Sequence variants of an antibody Fv against a bacterial DUF2969 domain-containing protein

The target, a bacterial DUF2969 domain-containing protein, has the sequence: MSKKNKDIEVRVEEEKAQYNGANVLMNKLFIGKKEIGRVIPQNDKKFIIEIDGKQEGTAKNLDEAFETIIRQWNLSE

The starting antibody Fv has the sequence: VH: QVQLQESGAGLVKPSETLSLTCGVAGGSDLIPKWSWIRQPPGKGLEWIGEISNYRTANYNPSLKSRVTISVDTSKSQFSLKLSSVTAADTAVYYCARAVRLNLRGDAMDYWGQGTLVTVSS VL: DIQMTQSPSILSASVGDRVTITCRASQSIGTDLAWYQQKPGKAPTLVIYDASSLASGVPSRFSGTESGTEFTLTISSLQPDDFATYYCQQSKSYPRTFGQGTKLEIK

Computed backbone of the complex, before any changes:
């Protein structure tokens, strides 16, 4: 009987999309097939964080946005 | 699969800048941190620093004033510059990929083979 | 900086032995600890991540455990291929820090 692997990996996909009438390069984060959050850039210093279709705040760069999404996922179980 | 390979000069004169490039082959949609680690001959491992694909860098405070790590995602490369070197900077230099596994801290799951850089007059 | 202290510095053992290598963090790091194996003249390779999770391709005789700030790497039945230096590394805080290493030698 094989042992279940507890490896949970976060993957990122880029997608060109429209947000409020503007073309943006959106970043979507996944665990398996589940989208756990997305990041919508507004400008060089502002990135909107969306989780489950709701804006959950902003970040100053993509790395901060990704960490916020991952931290939120860890808390929600 | 990911493969990493260090390149650069193996001999650097004191007070000059050590410069290395890591080439990255293969791919993954994991979120990587591109890391540099060094090991003086016969001694342990020292983390130098890392950079994300989005150019957020973190450096070891012991080296921070002398180190720059850069990434060029279009060339699948990242680099290390260490200025004002001395004999104490003689070491094998490794590049590595750090990734978040199990949603916790990073682990370095792929390493380059390492390259010896000797600082000598 | 979080200091990682390994013991012993050198461990001599025979093929078939159960060996344990210990790493202690100077403050809480949760489970943000990895173990690496390094053979002479080679790059380190990942053995354990997240304190207890076995890296891909690593034999099941390797295991990791933690209790508070003390972490152990165990090899349940030592094989000739296991002669190496082992390093722990914390990734809870910047800078990332390694233990000093434990050289595992065969008698």
């Amino acid at each position: 009987m094989s042992k279940k692997n507890k490896d949970i990996e976060v993957r990122v996909e880029e997608e060109k999309a429209q947000y409020n009438g503007a073309n943006v390069l959106m970043n979507k984060l996944f665990i398996g097939k589940k989208e756990i959050g997305r990041v919508i850039p507004q400008n060089d210093k502002k990135f909107i964080i969306e989780i489950d279709g709701k804006q959950e705040g902003t970040a100053k760069n993509l790395d901060e946005a990704f960490e916020t999404i991952i931290r939120q996922w860890n808390l929600s179980e | 699969q990911v493969q990493l390979q260090e390149s650069g000069a193996g001999l650097v004169k004191p007070s000059e800048t050590l410069s290395l490039t890591c080439g990255v082959a293969g791919g993954s949609d994991l979120i990587p941190k591109w890391s540099w680690i060094r090991q003086p001959p016969g001694k342990g491992l020292e983390w130098i620093g890392e950079i994300s694909n989005y150019r957020t860098a973190n450096y070891n405070p012991s080296l921070k004033s002398r180190v720059t790590i850069s990434v060029d995602t279009s060339k699948s490369q990242f680099s290390l510059k260490l200025s004002s070197v001395t004999a104490a900077d003689t070491a094998v230099y490794y590049c590595a990929r750090a990734v978040r596994l199990n949603l916790r801290g990073d682990a370095m799951d792929y390493w380059g083979q390492g390259t010896l850089v000797t600082v000598s007059s | 900086d979080i200091q990682m202290t390994q013991s012993p510095s050198i461990l001599s053992a025979s093929v078939g032995d159960r060996v344990t290598i210990t790493c202690r963090a100077s403050q809480s790091i949760g489970t943000d600890l990895a173990w690496y194996q390094q053979k002479p003249g080679k790059a380190p390779t990942l053995v354990i991540y997240d304190a207890s999770s076995l890296a891909s391709g690593v034999p099941s005789r390797f295991s990791g455990t933690e209790s508070g700030t003390e972490f152990t790497l165990t090899i349940s039945s030592l094989q000739p291929d296991d002669f190496a230096t082992y390093y722990c590394q914390q990734s809870k805080s910047y800078p990332r820090t390694f233990g000093q290493g434990t050289k595992l030698e065969i008698k």

The site combines a helical surface of the target, including Leu62, Asp63, Phe66, Glu67, Ile70 and Asn74, with loop and strand residues such as Ile8, Glu9, Val12 and Ile31. The starting design meets it with all three heavy-chain complementarity-determining regions (CDRs). Residues are numbered sequentially along each chain, not by an antibody scheme. All structures and effects described here are model predictions, untested by experiment.

1. The first variant combines heavy-chain Y54T/T56S with light-chain Y49H. In CDR-H2, Tyr54 rests against target Leu62, Asp63 and Phe66, and Thr56 touches and hydrogen-bonds to Asp63; light-chain framework Tyr49 has no steady contact. Predicted binding is reduced relative to the start, and the model cannot place the variant reliably. Loss of the aromatic ring is a plausible cause, but the three effects cannot be separated.

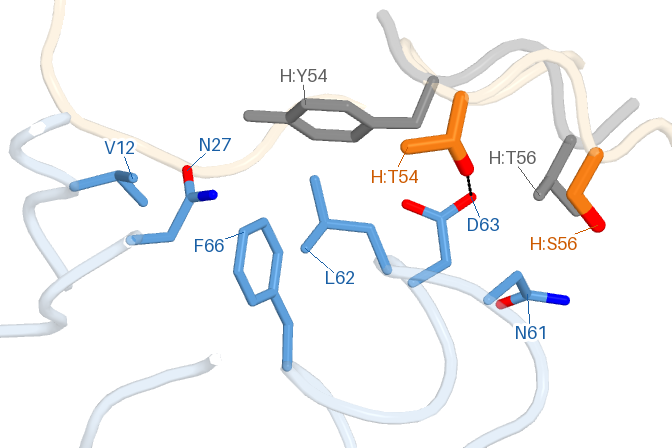
Heavy-chain Y54T/T56S near target Leu62, Asp63 and Phe66, with old side chains in gray, new ones in orange and target residues in blue. Throughout, dashed lines are the polar contacts of just the one model drawn; a bond that most other predictions lack is treated as absent in the text.

2. Heavy-chain R104G removes a CDR-H3 side chain that makes no persistent contact with the target. Computed binding goes down, and no dependable pose emerges. The contacts do not explain this, although glycine may make the loop more flexible.

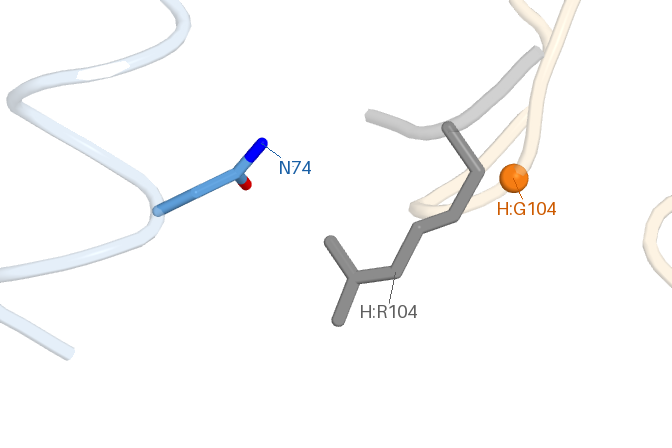
Heavy-chain R104G, overlaid on the earlier pose, near target Asn74.

3. Heavy-chain S52D replaces a CDR-H2 serine that hydrogen-bonds to target Asp63. The mutation is predicted to impair binding and leaves the geometry of the complex uncertain. A carboxylate in place of the hydroxyl would probably repel Asp63 and could not donate a hydrogen bond to it.

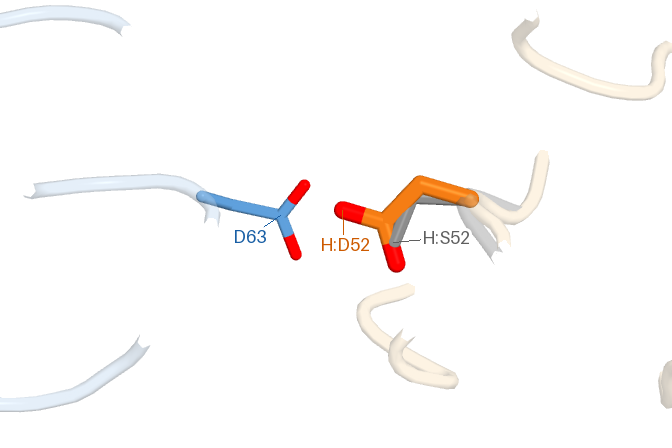
Heavy-chain S52D, overlaid on the earlier pose, beside target Asp63.

4. Heavy-chain L30G removes a CDR-H1 side chain that lies against target Glu9. Predicted binding is improved, and this variant becomes the current lead. Gly30 forms a backbone-to-backbone hydrogen bond with target Val10, while heavy-chain Asp29 gives up its packing and salt bridge with target Arg11 and its backbone bond to Val12. Glycine probably lets the loop settle against the target's main chain in a different way.

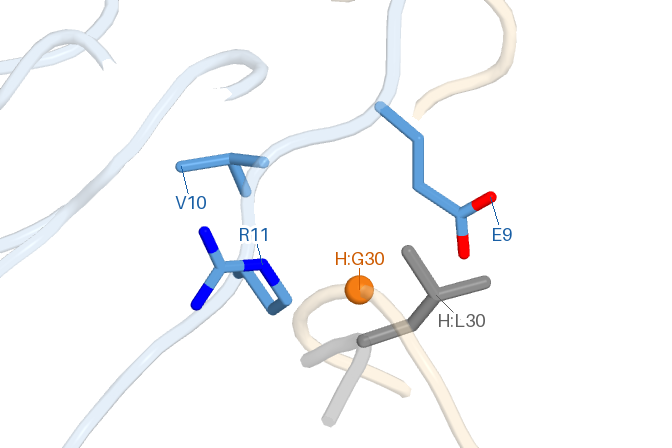
Heavy-chain L30G with target Glu9, Val10 and Arg11.

5. Heavy-chain R104W puts a large aromatic ring in place of the CDR-H3 arginine, which still has no steady partner on the target. By the model, this variant is far less likely to bind than the current lead. It has no reliable pose to explain why, but the bulky indole may disturb the loop.

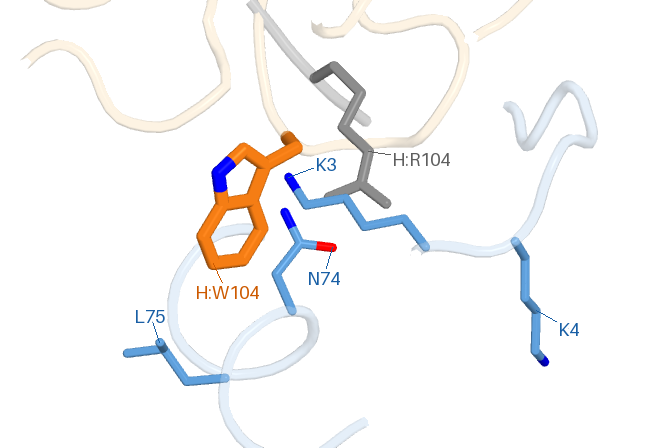
Heavy-chain R104W with target Lys3, Lys4, Asn74 and Leu75.

6. Heavy-chain G30R adds a long, charged side chain to the residue whose backbone bonds to target Val10. Computed binding drops sharply, and the model finds no convincing placement. Since glycine outperforms both leucine and arginine, this position seems to benefit from minimal bulk or from glycine's wider range of backbone angles.

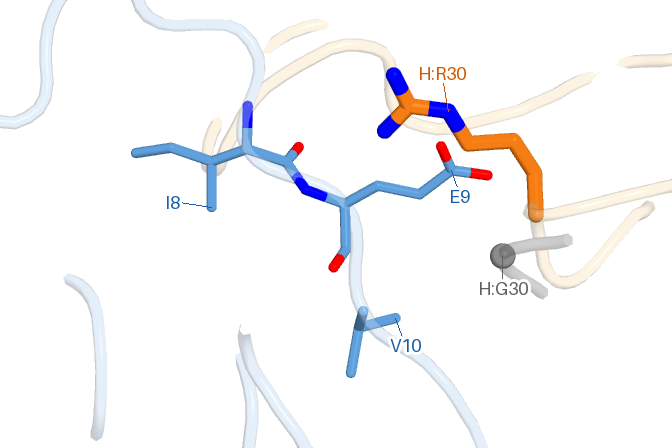
Heavy-chain G30R, overlaid on the earlier pose, with target Ile8, Glu9 and Val10.

7. Heavy-chain I31T/S52N/R100H alters all three heavy-chain CDRs. The binder's Ile31 contacts target Val10, Val12 and Phe66, its Ser52 bonds to Asp63, and its Arg100 forms a salt bridge with Glu67 while touching Ile70. The combination is predicted to diminish binding greatly, and the new contacts cannot be assigned. Both nonpolar packing and charge pairing may suffer, though no single mutation can be blamed.

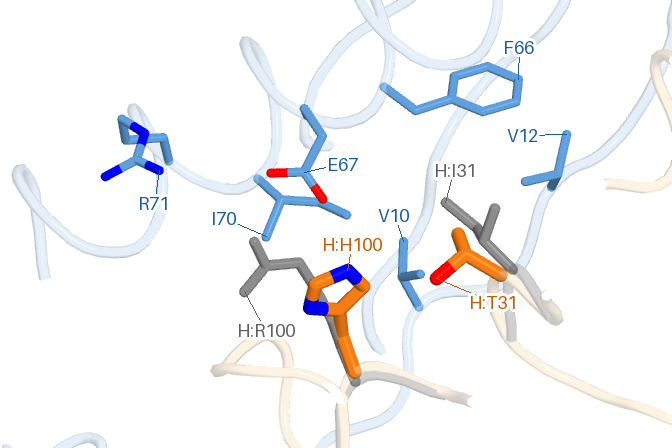
Heavy-chain I31T/R100H, overlaid on the earlier pose, with target Val10, Val12, Phe66, Glu67 and Ile70.

8. Heavy-chain T56S/R100L is paired with light-chain D32Y. Thr56 bonds to target Asp63 and Arg100 engages target Glu67 and Ile70, whereas Asp32 in CDR-L1 has no lasting contact. Predicted binding is reduced, with no well-defined complex. Leucine cannot keep the salt bridge, which may account for part of the decline.

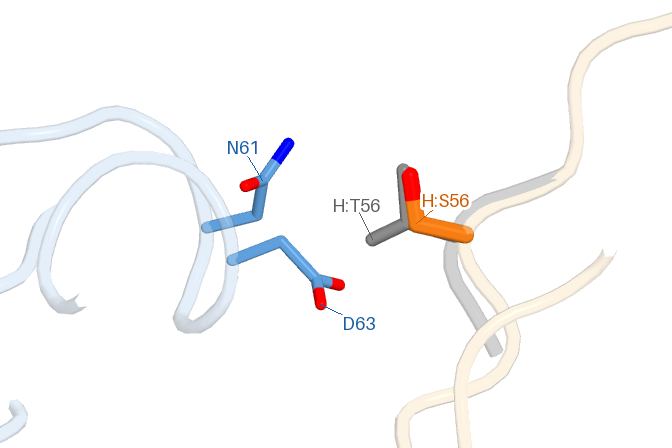
Heavy-chain T56S beside target Asn61 and Asp63.

9. This variant carries heavy-chain D29N/R104G and light-chain K92R. Asp29 sits near the like charge of target Glu9, while neither Arg104 nor Lys92, in CDR-L3, contacts the target steadily. Predicted binding is essentially unchanged, and the current lead is retained. Asn29 rests against Glu9, the other new residues stay unengaged, and heavy-chain Leu103 loses contact with target Ile31. Relief of charge repulsion may offset a cost of R104G, or that mutation may matter less in this background.

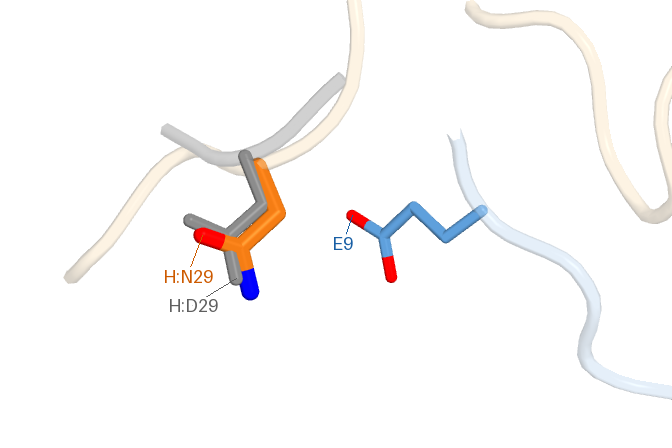
Heavy-chain D29N beside target Glu9.

10. Heavy-chain R100N substitutes a short, neutral amide for the CDR-H3 arginine that pairs with target Glu67 and touches Ile70. The mutation is predicted to impair binding severely, and the antibody can no longer be positioned with confidence. Asparagine lacks the charge for the first contact and probably the reach for the second.

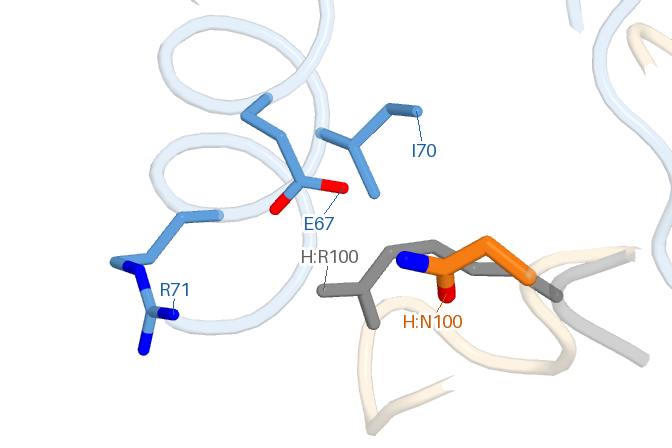
Heavy-chain R100N, overlaid on the earlier pose, with target Glu67, Ile70 and Arg71.

11. Heavy-chain D106W replaces a CDR-H3 aspartate that has no consistent target contact. Computed binding goes up markedly, making this variant the current lead. Trp106 itself only grazes target Glu67. Elsewhere, heavy-chain Lys33 gains a salt bridge with target Asp63 and heavy-chain Leu103 reaches target Trp73, while heavy-chain Arg100 leaves Ile70. The benefit may come from removing a negative charge near an acidic helix, or from reshaping the loop, more than from direct contact by the ring.

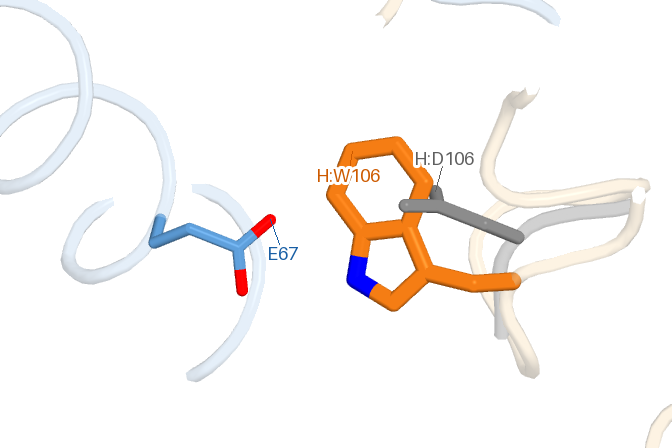
Heavy-chain D106W beside target Glu67.

12. Heavy-chain I31L/G105P is combined with light-chain S56K. The binder's Ile31 lies against target Val10, Val12 and Phe66; Gly105 in CDR-H3 and Ser56 in CDR-L2 have no stable contacts. The set is predicted to boost binding, and all three mutations pass into the current lead. Leu31 keeps the same partners, and Pro105 and Lys56 gain none. Heavy-chain Lys33 loses its bridge to Asp63, and heavy-chain Arg100 is no longer near the like charge of target Arg71. Proline may stiffen the loop or leucine may fit better, but neither effect is isolated.

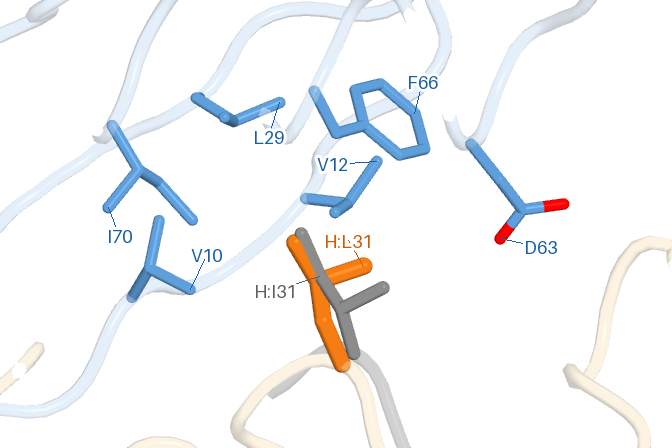
Heavy-chain I31L among target Val10, Val12, Leu29 and Phe66.

13. Heavy-chain R100L, now on its own, replaces the arginine that lies along target Glu67 and forms a salt bridge with it. The variant is less likely to bind, by the model. Leu100 contacts target Ile70, heavy-chain Lys33 pairs with Glu67, and the bond from heavy-chain Gly30 to target Val10 disappears. The substitute contacts appear to compensate only in part.

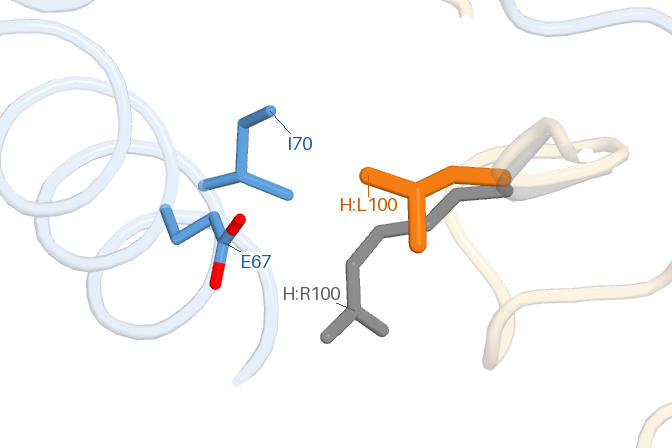
Heavy-chain R100L with target Glu67 and Ile70.

14. Heavy-chain R100G removes the same arginine side chain, the partner of target Glu67, altogether. Predicted binding is greatly reduced. Gly100 makes no steady contact and the antibody shifts, so that heavy-chain Asn102 loses hydrogen bonds to the backbone of target Asp7 and Ile8, and heavy-chain Leu103 parts from target Ile31. Arginine therefore seems to help position the rest of CDR-H3 as well as supplying a charge.

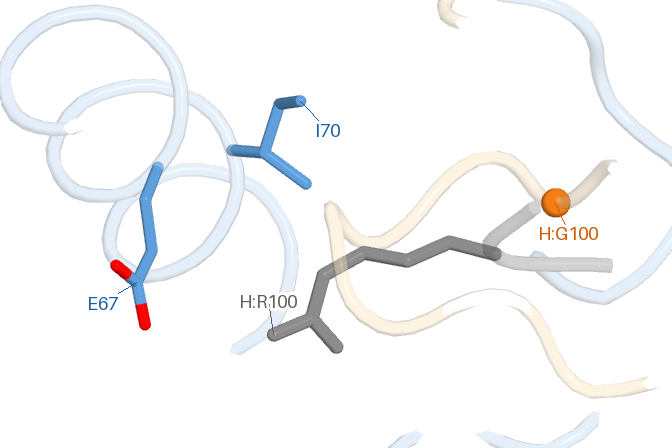
Heavy-chain R100G with target Glu67 and Ile70.

15. Heavy-chain L103V shortens a CDR-H3 residue that nestles among target Ile8, Val10, Ile31 and Trp73 and makes a backbone hydrogen bond to Asn74. Computed binding goes down. Val103 retains these interactions except the one with Ile31; heavy-chain Arg100 regains target Ile70, and heavy-chain Tyr54 loses target Asp63. Valine is probably too short to fill this hydrophobic patch.

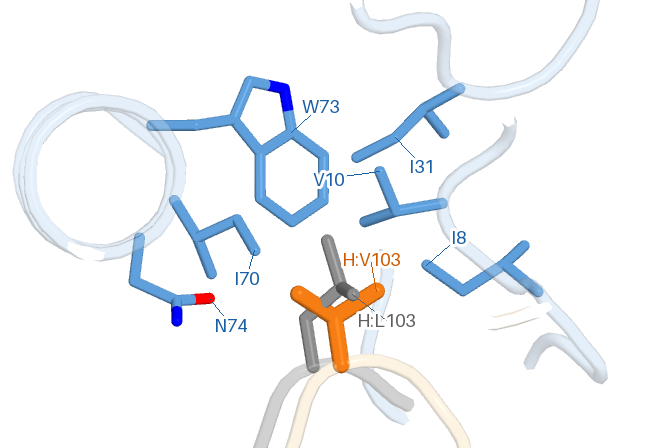
Heavy-chain L103V among target Ile8, Val10, Ile31, Trp73 and Asn74.

16. Heavy-chain D29R reverses the charge of the CDR-H1 aspartate that touches the similarly charged target Glu9. Computed binding stays about level, so the mutation is not carried forward. Arg29 forms a salt bridge with Glu9, but heavy-chain Gly30 loses its backbone bond to target Val10. The gain and the loss may roughly cancel.

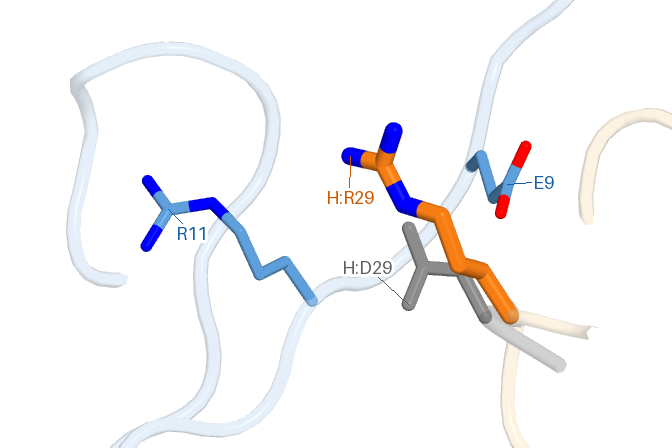
Heavy-chain D29R with target Glu9 and Arg11.

17. Heavy-chain L103N places a polar side chain of similar shape where leucine contacts target Ile8, Val10, Ile31 and Trp73 and has a backbone bond to Asn74. The model makes this variant much less likely to bind. Asn103 hydrogen-bonds to Asn74 but keeps none of the nonpolar packing, and heavy-chain Asn102 loses its bond to target Ile8. Set beside the milder effect of valine, this suggests that hydrophobic character matters even more here than length.

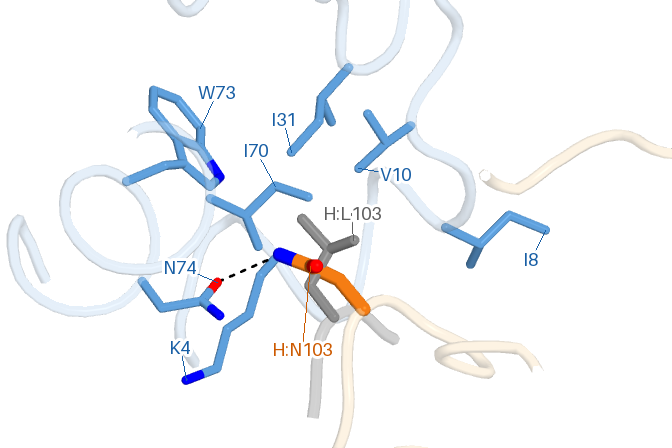
Heavy-chain L103N among target Ile8, Val10, Ile31, Trp73 and Asn74.

18. Heavy-chain Y54N exchanges the CDR-H2 ring that covers target Leu62, Asp63 and Phe66 for a small amide. The mutation is predicted to diminish binding. Asn54 touches only Leu62, and heavy-chain Thr56 no longer packs against Asp63. A broad aromatic side chain likely suits this helical face better than a small polar one, in keeping with the variant that contains Y54T.

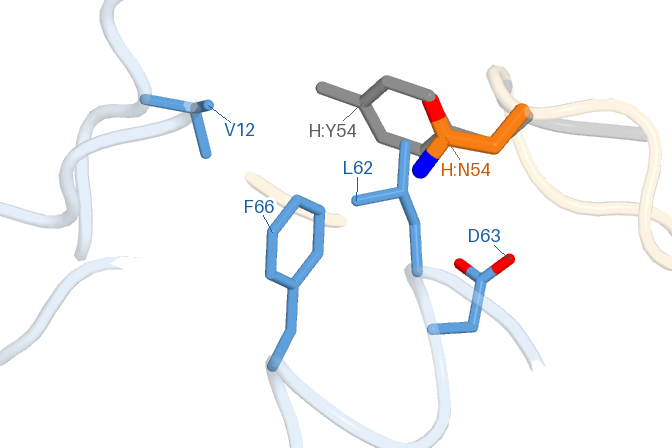
Heavy-chain Y54N with target Val12, Leu62, Asp63 and Phe66.

The best design overall is variant 12, which carries heavy-chain L30G/I31L/G105P/D106W and light-chain S56K. Its predicted binding is far better than that of the start, and its interface is modelled with confidence.

Its sequence is: VH: QVQLQESGAGLVKPSETLSLTCGVAGGSDGLPKWSWIRQPPGKGLEWIGEISNYRTANYNPSLKSRVTISVDTSKSQFSLKLSSVTAADTAVYYCARAVRLNLRPWAMDYWGQGTLVTVSS VL: DIQMTQSPSILSASVGDRVTITCRASQSIGTDLAWYQQKPGKAPTLVIYDASSLAKGVPSRFSGTESGTEFTLTISSLQPDDFATYYCQQSKSYPRTFGQGTKLEIK

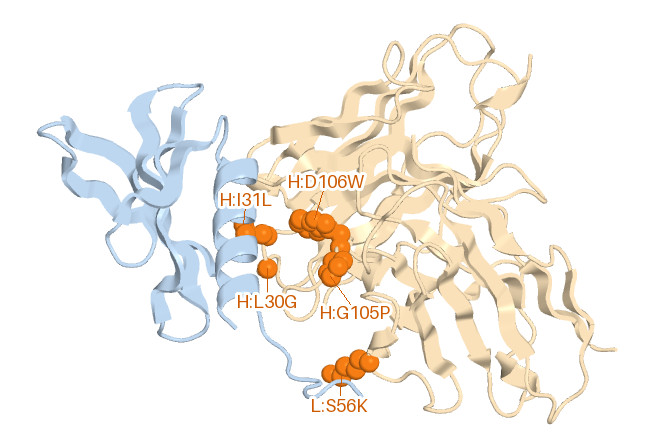
The whole final complex, with the target in pale blue, the binder in pale orange and the side chains that differ from the start as orange spheres.

Against this target, the predictions favor a heavy-chain interface that covers nonpolar patches and complements an acidic helix. In CDR-H3, they favor leucine at position 103, long and hydrophobic enough to reach target Ile8, Val10, Ile31 and Trp73, and arginine at 100 to pair with target Glu67. Tryptophan at 106, which rests on Glu67 in the final model, is strongly preferred to aspartate. Heavy-chain Asn102 bonds to the backbone of target Lys6, Asp7 and Ile8, although no variant tests it directly.

In CDR-H1, the model favors glycine at 30, whose backbone pairs with target Val10, and the best design has a branched hydrophobic residue at 31 against target Val10, Val12 and Phe66. In CDR-H2, it favors an aromatic ring at 54 and keeping Ser52 and Thr56 as hydrogen-bond partners of target Asp63. The evidence for heavy-chain positions 31 and 56 comes only from combined mutations, as does that for Pro105 and light-chain Lys56. Heavy-chain position 29 appears to tolerate either charge.

By these predictions, the heavy-chain changes to avoid are an acidic residue at 52, a large side chain at 30, a small polar one at 54, loss of the arginine at 100, and a shorter or polar residue at 103. Heavy-chain Arg104 also merits caution, since both single replacements reduce computed binding even though it has no steady contact with the target.